Interviewer: The target is a bacterial PIN domain-containing protein, and the binder is a 66-residue minibinder.

Target sequence: MICYAVIDTNVLVSALLSSHDDAATVQVVGKLFSGEVIPLLSKEILREYAEVLRRKKFGFSEETVSSLIYVIKKYGEMLAPTPTGEILPDMKDLPFYEVVLEKGEEEAYLVTGNLKHFPIKPFIVTAREFLDILNGNK

Starting design: DEEEEEREEMRELIEELLEKLEPIIERARERYEKTGRGPKEFIKDMINAVIVAFKLARELLEELEQ

How does the starting design sit on the target?

Designer: It lies against the target with two helices. Every structure and effect on binding here is a computed prediction, with nothing measured.

On the binder's first helix, Leu21 rests on target Tyr70, Glu22 forms a salt bridge with target Lys74, and Ile25 meets target Tyr75. Binder Arg29 hydrogen-bonds to the backbone of target Phe33. On the second helix, Pro39 and Lys40 sit by the target loop around Asp21, while binder Phe42, Ile43, Met46 and Ile47 surround target Phe33. Farther along, binder Val50, Ile51 and Phe54 follow the target helix carrying Glu63, Ser67 and Tyr70.

Interviewer: With that as the parent sequence, what does Leu18Val/Ile51Pro do?

Designer: This mutant is expected to be a weaker binder. In the parent, Leu18 grazes target Tyr70 and Ile51 lies against target Glu63; the mutant cannot be placed reliably. Proline lacks the backbone hydrogen a helix needs and may distort the second helix, though its effect cannot be separated from the valine's.

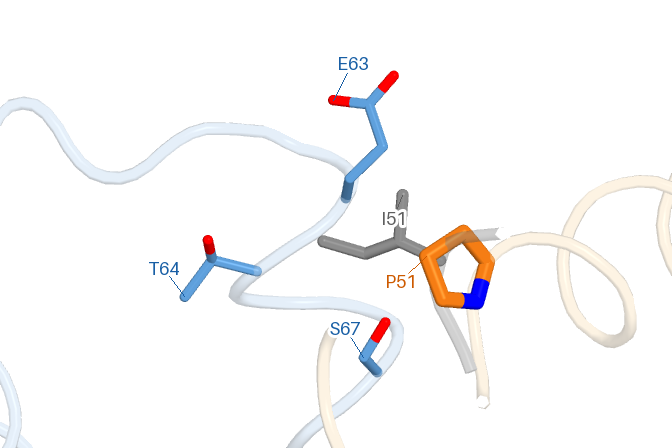
Ile51Pro, with the old side chain in gray, the new one in orange, and target Glu63, Thr64 and Ser67 in blue. Throughout, dashed lines are the polar contacts of just the one model drawn; only those that persist from model to model count as bonds in the text.

Interviewer: What about Arg29Ala?

Designer: Predicted binding is weaker. Besides bonding to the backbone of target Phe33, the arginine lies along target Ser34 and Tyr75. Alanine has neither that reach nor a side-chain hydrogen-bond donor, which probably explains the result, although the mutant's position is uncertain.

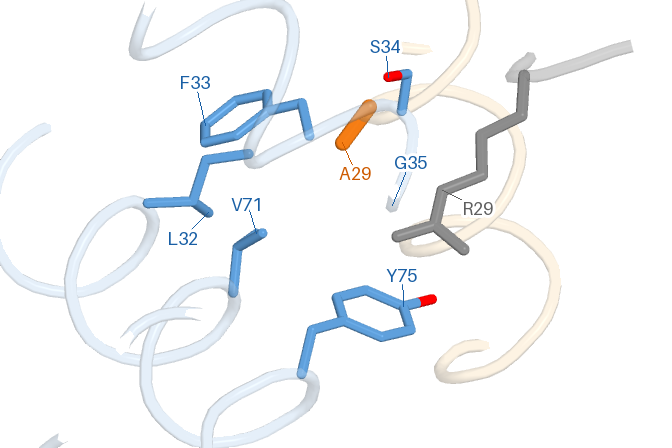
Arg29Ala, overlaid on the parent's pose, near target Phe33, Ser34 and Tyr75.

Interviewer: And Leu21Val/Arg29Tyr?

Designer: The calculation disfavors it, and no dependable binding arrangement emerges. Valine shortens the side chain that meets target Tyr70. Tyrosine is large, but its rigid ring may be unable to reproduce arginine's bond to the target backbone. Either mutation could be responsible.

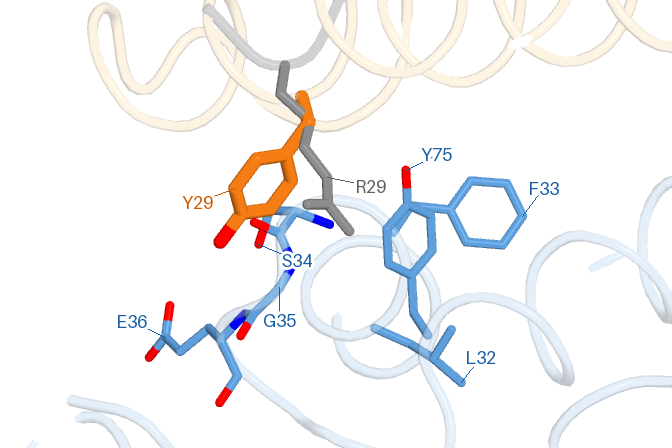
Arg29Tyr, overlaid on the parent's pose, beside target Phe33, Ser34 and Tyr75.

Interviewer: How does Glu22Ser/Arg29Lys fare?

Designer: It is expected to reduce affinity. Serine cannot keep the salt bridge to target Lys74. Lysine preserves the charge at binder position 29, but lacks arginine's flat, hydrogen-bonding guanidinium group. Both are plausible costs, though the new contacts are unresolved.

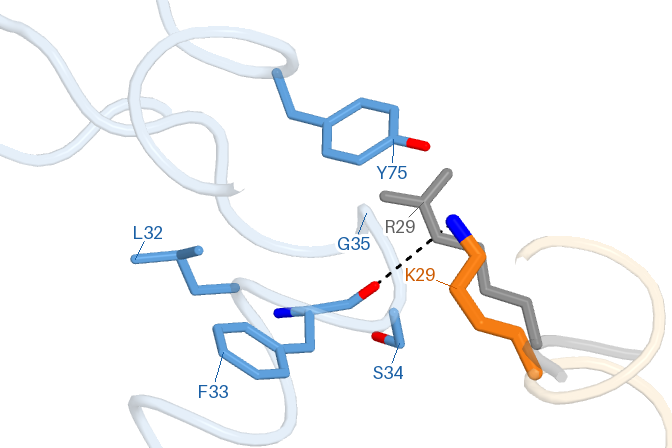
Arg29Lys with target Phe33, Ser34 and Tyr75.

Interviewer: What happens with Leu18Phe/Arg29Phe/Ile43Tyr?

Designer: The modelled interface deteriorates, leaving no trustworthy placement. Phenylalanine at binder position 29 cannot make arginine's side-chain hydrogen bond. Binder Ile43 fits against target Val26, Val29, Gly30 and Phe33, where tyrosine may be too bulky. With those changes alongside, little can be learned about Leu18Phe, near target Tyr70.

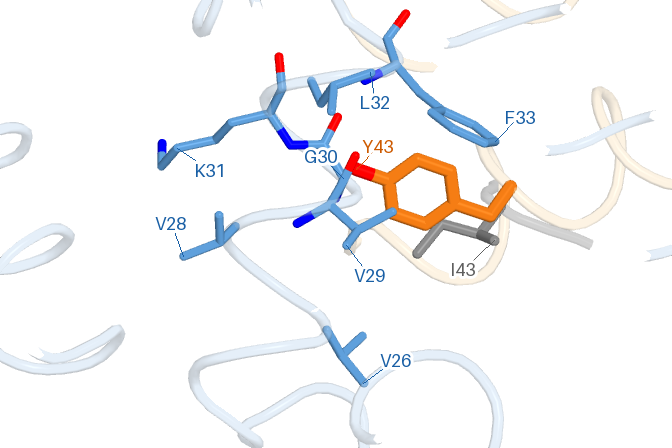
Ile43Tyr, overlaid on the parent's pose, against target Val26, Val29, Gly30 and Phe33.

Interviewer: And Phe42Asn by itself?

Designer: That is expected to be a weaker binder. The parent's ring lies against target Phe33 and Ser34. Where asparagine would sit is unclear, but a small polar side chain probably covers this partly aromatic surface poorly.

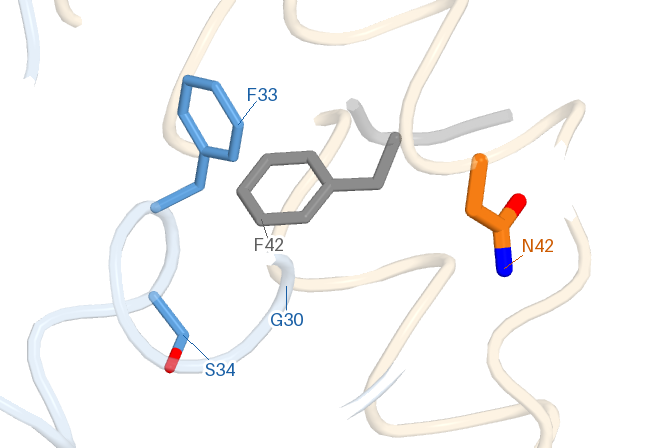
Phe42Asn beside target Gly30, Phe33 and Ser34.

Interviewer: What about Arg29Ser/Ile43Tyr/Ile51Ser?

Designer: The combination is disfavored by the calculation, which finds no convincing fit. The serines shorten the side chains that reach target Phe33 and Glu63, and tyrosine again may crowd the surface around target Gly30. Their individual effects are unknown.

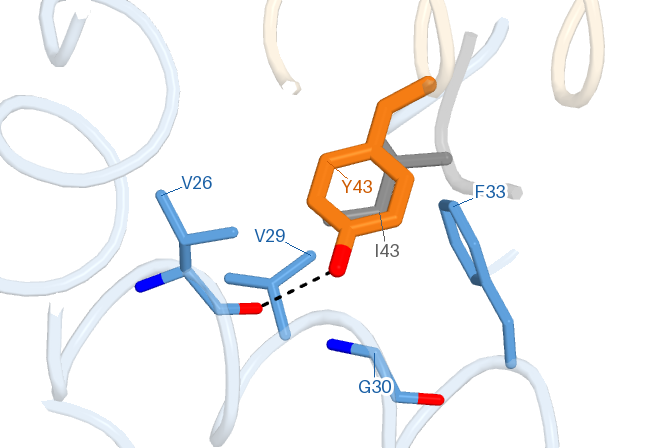
Ile43Tyr with target Val26, Val29, Gly30 and Phe33.

Interviewer: What does Ile47Leu do?

Designer: The modelled interface improves, and this mutant becomes the parent sequence. Isoleucine touches target Phe33 and Thr64; leucine keeps Phe33 and trades Thr64 for target Ser67 and Leu68. Moving the branch one carbon outward seems to suit the space between these target helices.

Other contacts shift too. Binder Phe54 gains target Ser67, while binder Ile14 and Glu15 take over target Tyr70 and Lys74 from binder Leu21 and Glu22. Binder Ile25 leaves target Tyr75.

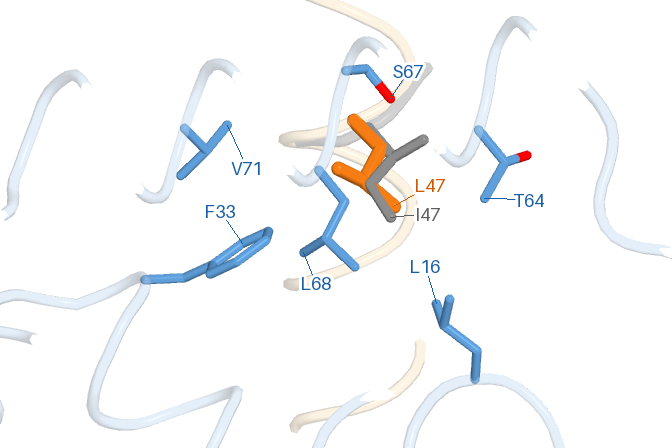
Ile47Leu among target Phe33, Thr64, Ser67 and Leu68.

Interviewer: On that parent, how does Lys40Phe/Val50Leu do?

Designer: Predicted binding is much weaker, with no reliable placement. Binder Lys40 hydrogen-bonds to the backbone of target Ala15, Leu16 and Ser18, which a phenylalanine side chain cannot do, and the rigid ring may fit that loop poorly. Binder Val50 sits against target Ser67 and Tyr70, where leucine may be too long. The pair leaves open which matters more.

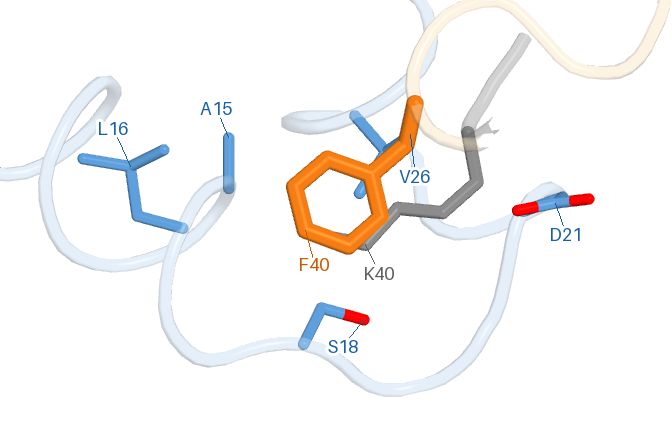
Lys40Phe near target Ala15, Leu16, Ser18 and Asp21.

Interviewer: And Pro39Lys/Met46Glu/Leu47Ala?

Designer: It is strongly disfavored by the calculation. In the parent, Pro39 rests on target Asp21 and Val26, and binder Met46 and Leu47 both meet target Phe33. The mutant's geometry is uncertain, but putting a charge beside that ring while trimming the leucine plausibly breaks up the hydrophobic center. Replacing proline may add to the cost.

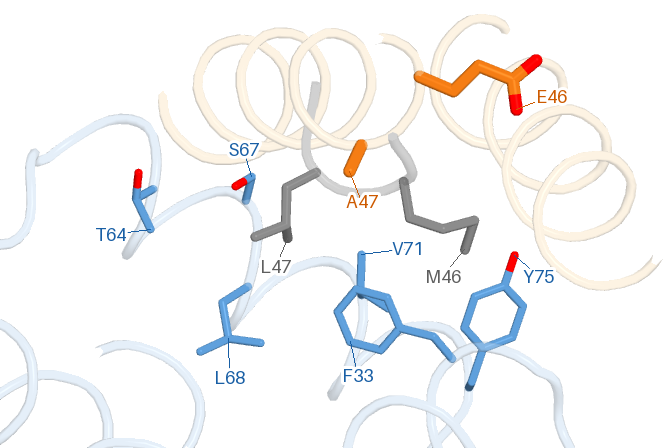
Leu47Ala and Met46Glu, overlaid on the parent's pose, near target Phe33, Leu68 and Tyr75.

Interviewer: How does Arg27Glu/Pro39Ala/Val50Ala compare?

Designer: The modelled interface deteriorates greatly, and no clear arrangement remains. The alanines offer less surface where proline meets target Asp21 and Val26 and valine meets target Ser67 and Tyr70. Binder Arg27 has no consistent contact with the target, so contacts cannot explain any effect of reversing its charge.

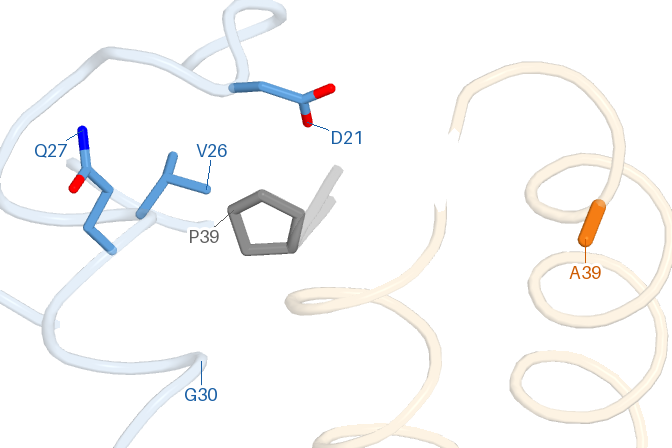
Pro39Ala, overlaid on the parent's pose, near target Asp21, Val26, Gln27 and Gly30.

Interviewer: What about Leu47Ser alone?

Designer: It is expected to reduce affinity sharply, and the binder no longer has a well-defined position. Small, polar serine probably cannot fill the space leucine occupies against target Phe33, Ser67 and Leu68. Here the loss can be traced to a single position.

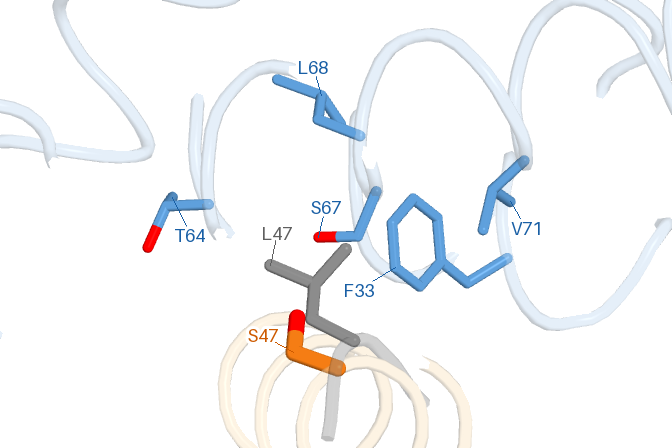
Leu47Ser, overlaid on the parent's pose, among target Phe33, Ser67 and Leu68.

Interviewer: And Arg29Lys/Phe54His?

Designer: This mutant is expected to be a weaker binder. In the current parent, Arg29 only brushes target Phe33 and Ser34, while binder Phe54 covers target Ser66, Ser67 and Tyr70. The smaller, more polar histidine may cover that stretch less well, but the new contacts are unclear and lysine could contribute too.

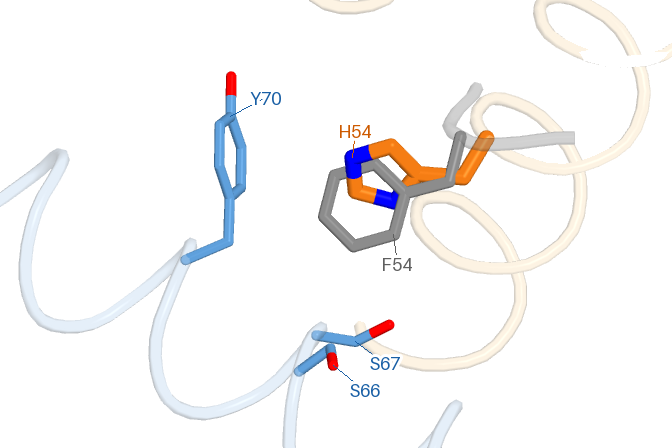
Phe54His beside target Ser66, Ser67 and Tyr70.

Interviewer: What happens with Leu18Ile/Ile25Leu/Lys40Ile?

Designer: Predicted binding is stronger, and all three mutations enter the parent sequence. Binder Ile40 gives up lysine's bonds to the backbone of target Ala15, Leu16 and Ser18, but lies against target Ser19, His20, Asp21 and Val26 and keeps its own backbone bond to Asp21. Close packing can apparently stand in for those polar contacts.

Binder Leu25 reaches target Lys74, where isoleucine had no lasting contact, while binder Ile18 touches target Tyr70 more lightly than leucine did. Binder Leu21 and Glu22 reclaim target Tyr70 and Lys74 from binder Ile14 and Glu15. Binder Arg29 regains target Tyr75, and binder Phe54 loses target Ser66. No single mutation can take the credit.

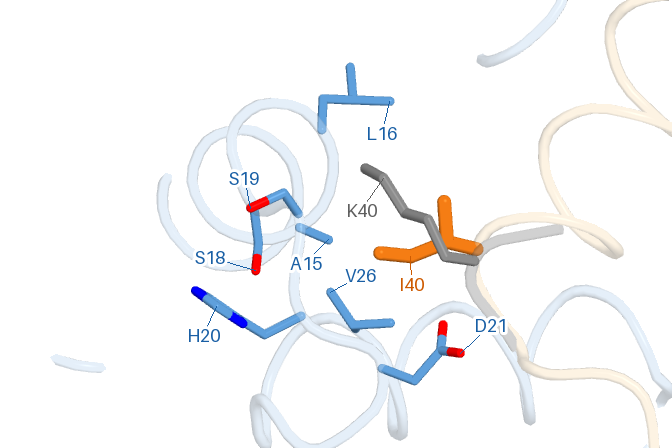
Lys40Ile by target Ser18, Ser19, His20, Asp21 and Val26.

Interviewer: How does Ile18Phe/Glu22Asp fare?

Designer: The pair is expected to enhance affinity, so it is carried into the parent sequence. Phenylalanine rests on target Tyr70, which isoleucine only grazed. The shorter aspartate keeps the salt bridge to target Lys74 without glutamate's additional packing, and binder Phe54 recovers target Ser66. Contact between the aromatic rings is a plausible source of the gain, though it is not isolated.

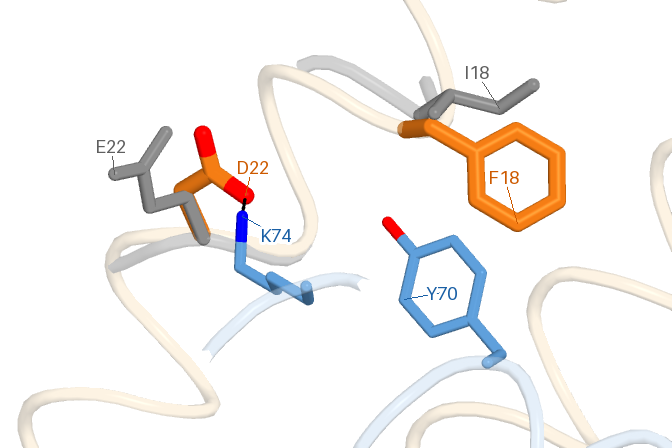
Glu22Asp and Ile18Phe with target Tyr70 and Lys74.

Interviewer: What does Pro39Ala/Phe54His do?

Designer: The calculation disfavors it. Proline sits against target Asp21 and Val26, whereas alanine merely skims them and target Gln27. Histidine keeps phenylalanine's contact with target Tyr70 but loses Ser66 and Ser67. Thinner packing at both places probably accounts for the result.

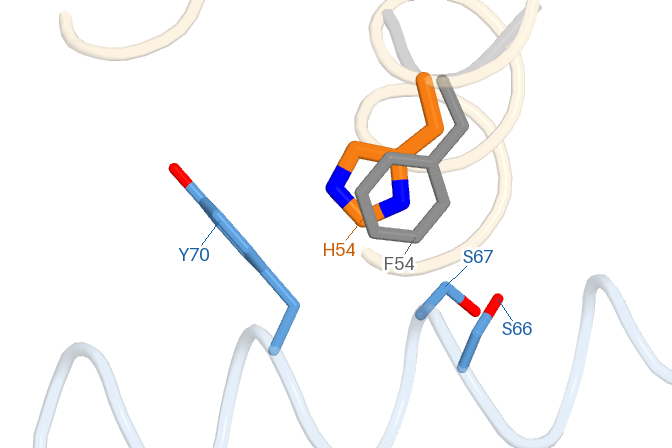
Phe54His with target Ser66, Ser67 and Tyr70.

Interviewer: And Pro39Ala/Ile40Arg?

Designer: Predicted binding is weaker. Arginine retains isoleucine's contacts and adds a hydrogen bond to the backbone of target Ser18. However, alanine again makes only glancing contact, and binder Arg29 loses its bond to the backbone of target Ser34. The added bond may not cover those losses; arginine's own effect is unknown.

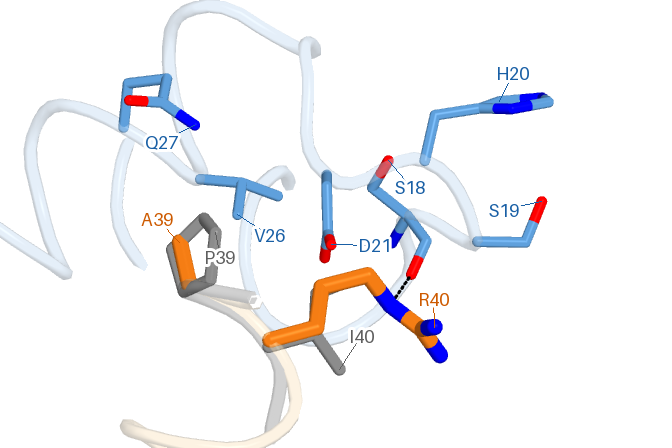
Ile40Arg and Pro39Ala near target Ser18, Ser19, His20, Asp21 and Val26.

Interviewer: What about Pro39Ala/Val50Ala?

Designer: The modelled interface deteriorates. Binder Ala39 makes a backbone hydrogen bond to target Asp21 in place of proline's packing on Asp21 and Val26. Binder Ala50 keeps target Ser67 but loses Tyr70. Elsewhere, binder Phe42 gains target Gly30, and binder Ile51 gains target Thr64 while exchanging its packing on target Ser67 for a backbone bond. These adjustments seem insufficient to replace the lost nonpolar surface.

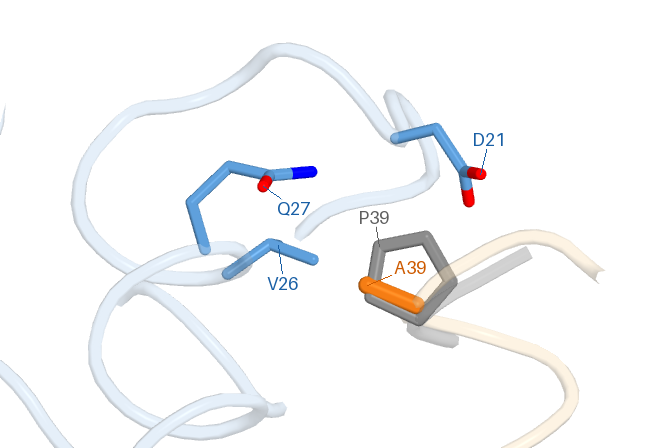
Pro39Ala beside target Asp21, Val26 and Gln27.

Interviewer: Which design comes out best overall?

Designer: The one carrying Leu18Phe/Glu22Asp/Ile25Leu/Lys40Ile/Ile47Leu relative to the start. It is expected to be a much stronger binder than the starting design, and its interface is predicted with confidence.

Final sequence: DEEEEEREEMRELIEELFEKLDPILERARERYEKTGRGPIEFIKDMLNAVIVAFKLARELLEELEQ

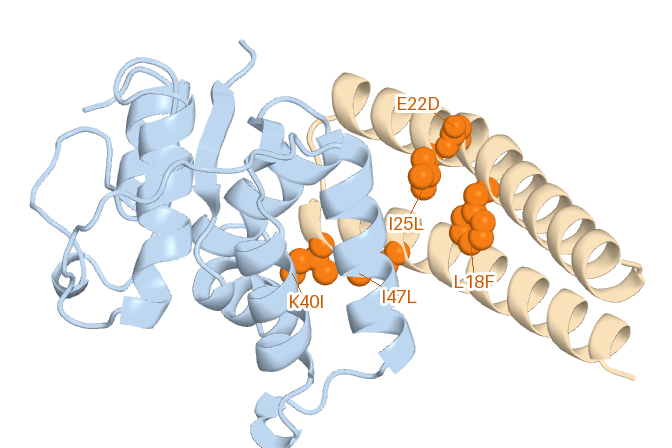
The whole final complex, with the target pale blue, the binder pale orange and the side chains that differ from the start as orange spheres.

Interviewer: So what does this target want from a binder?

Designer: The predictions favor a hydrophobic cluster around target Phe33, supplied by binder Phe42, Ile43, Met46 and Leu47. Single mutations give the clearest evidence: leucine is preferred to isoleucine at position 47 and greatly preferred to serine, and phenylalanine to asparagine at 42. Arginine is preferred to alanine at 29, where it can bond to the backbone of target Phe33 and Ser34, and every mutant replacing it is disfavored.

The remaining preferences come from combinations and are less certain. They favor binder Phe18, Leu21, Val50 and Phe54 around target Tyr70, an acidic residue at binder position 22 and leucine at 25 beside target Lys74, and binder Pro39 and Ile40 against the target's Asp21 loop and Val26. They argue against small polar or charged side chains in the central cluster, tyrosine at binder position 43, proline within the helix at 51, histidine at 54, and trimming 39 or 50 to alanine.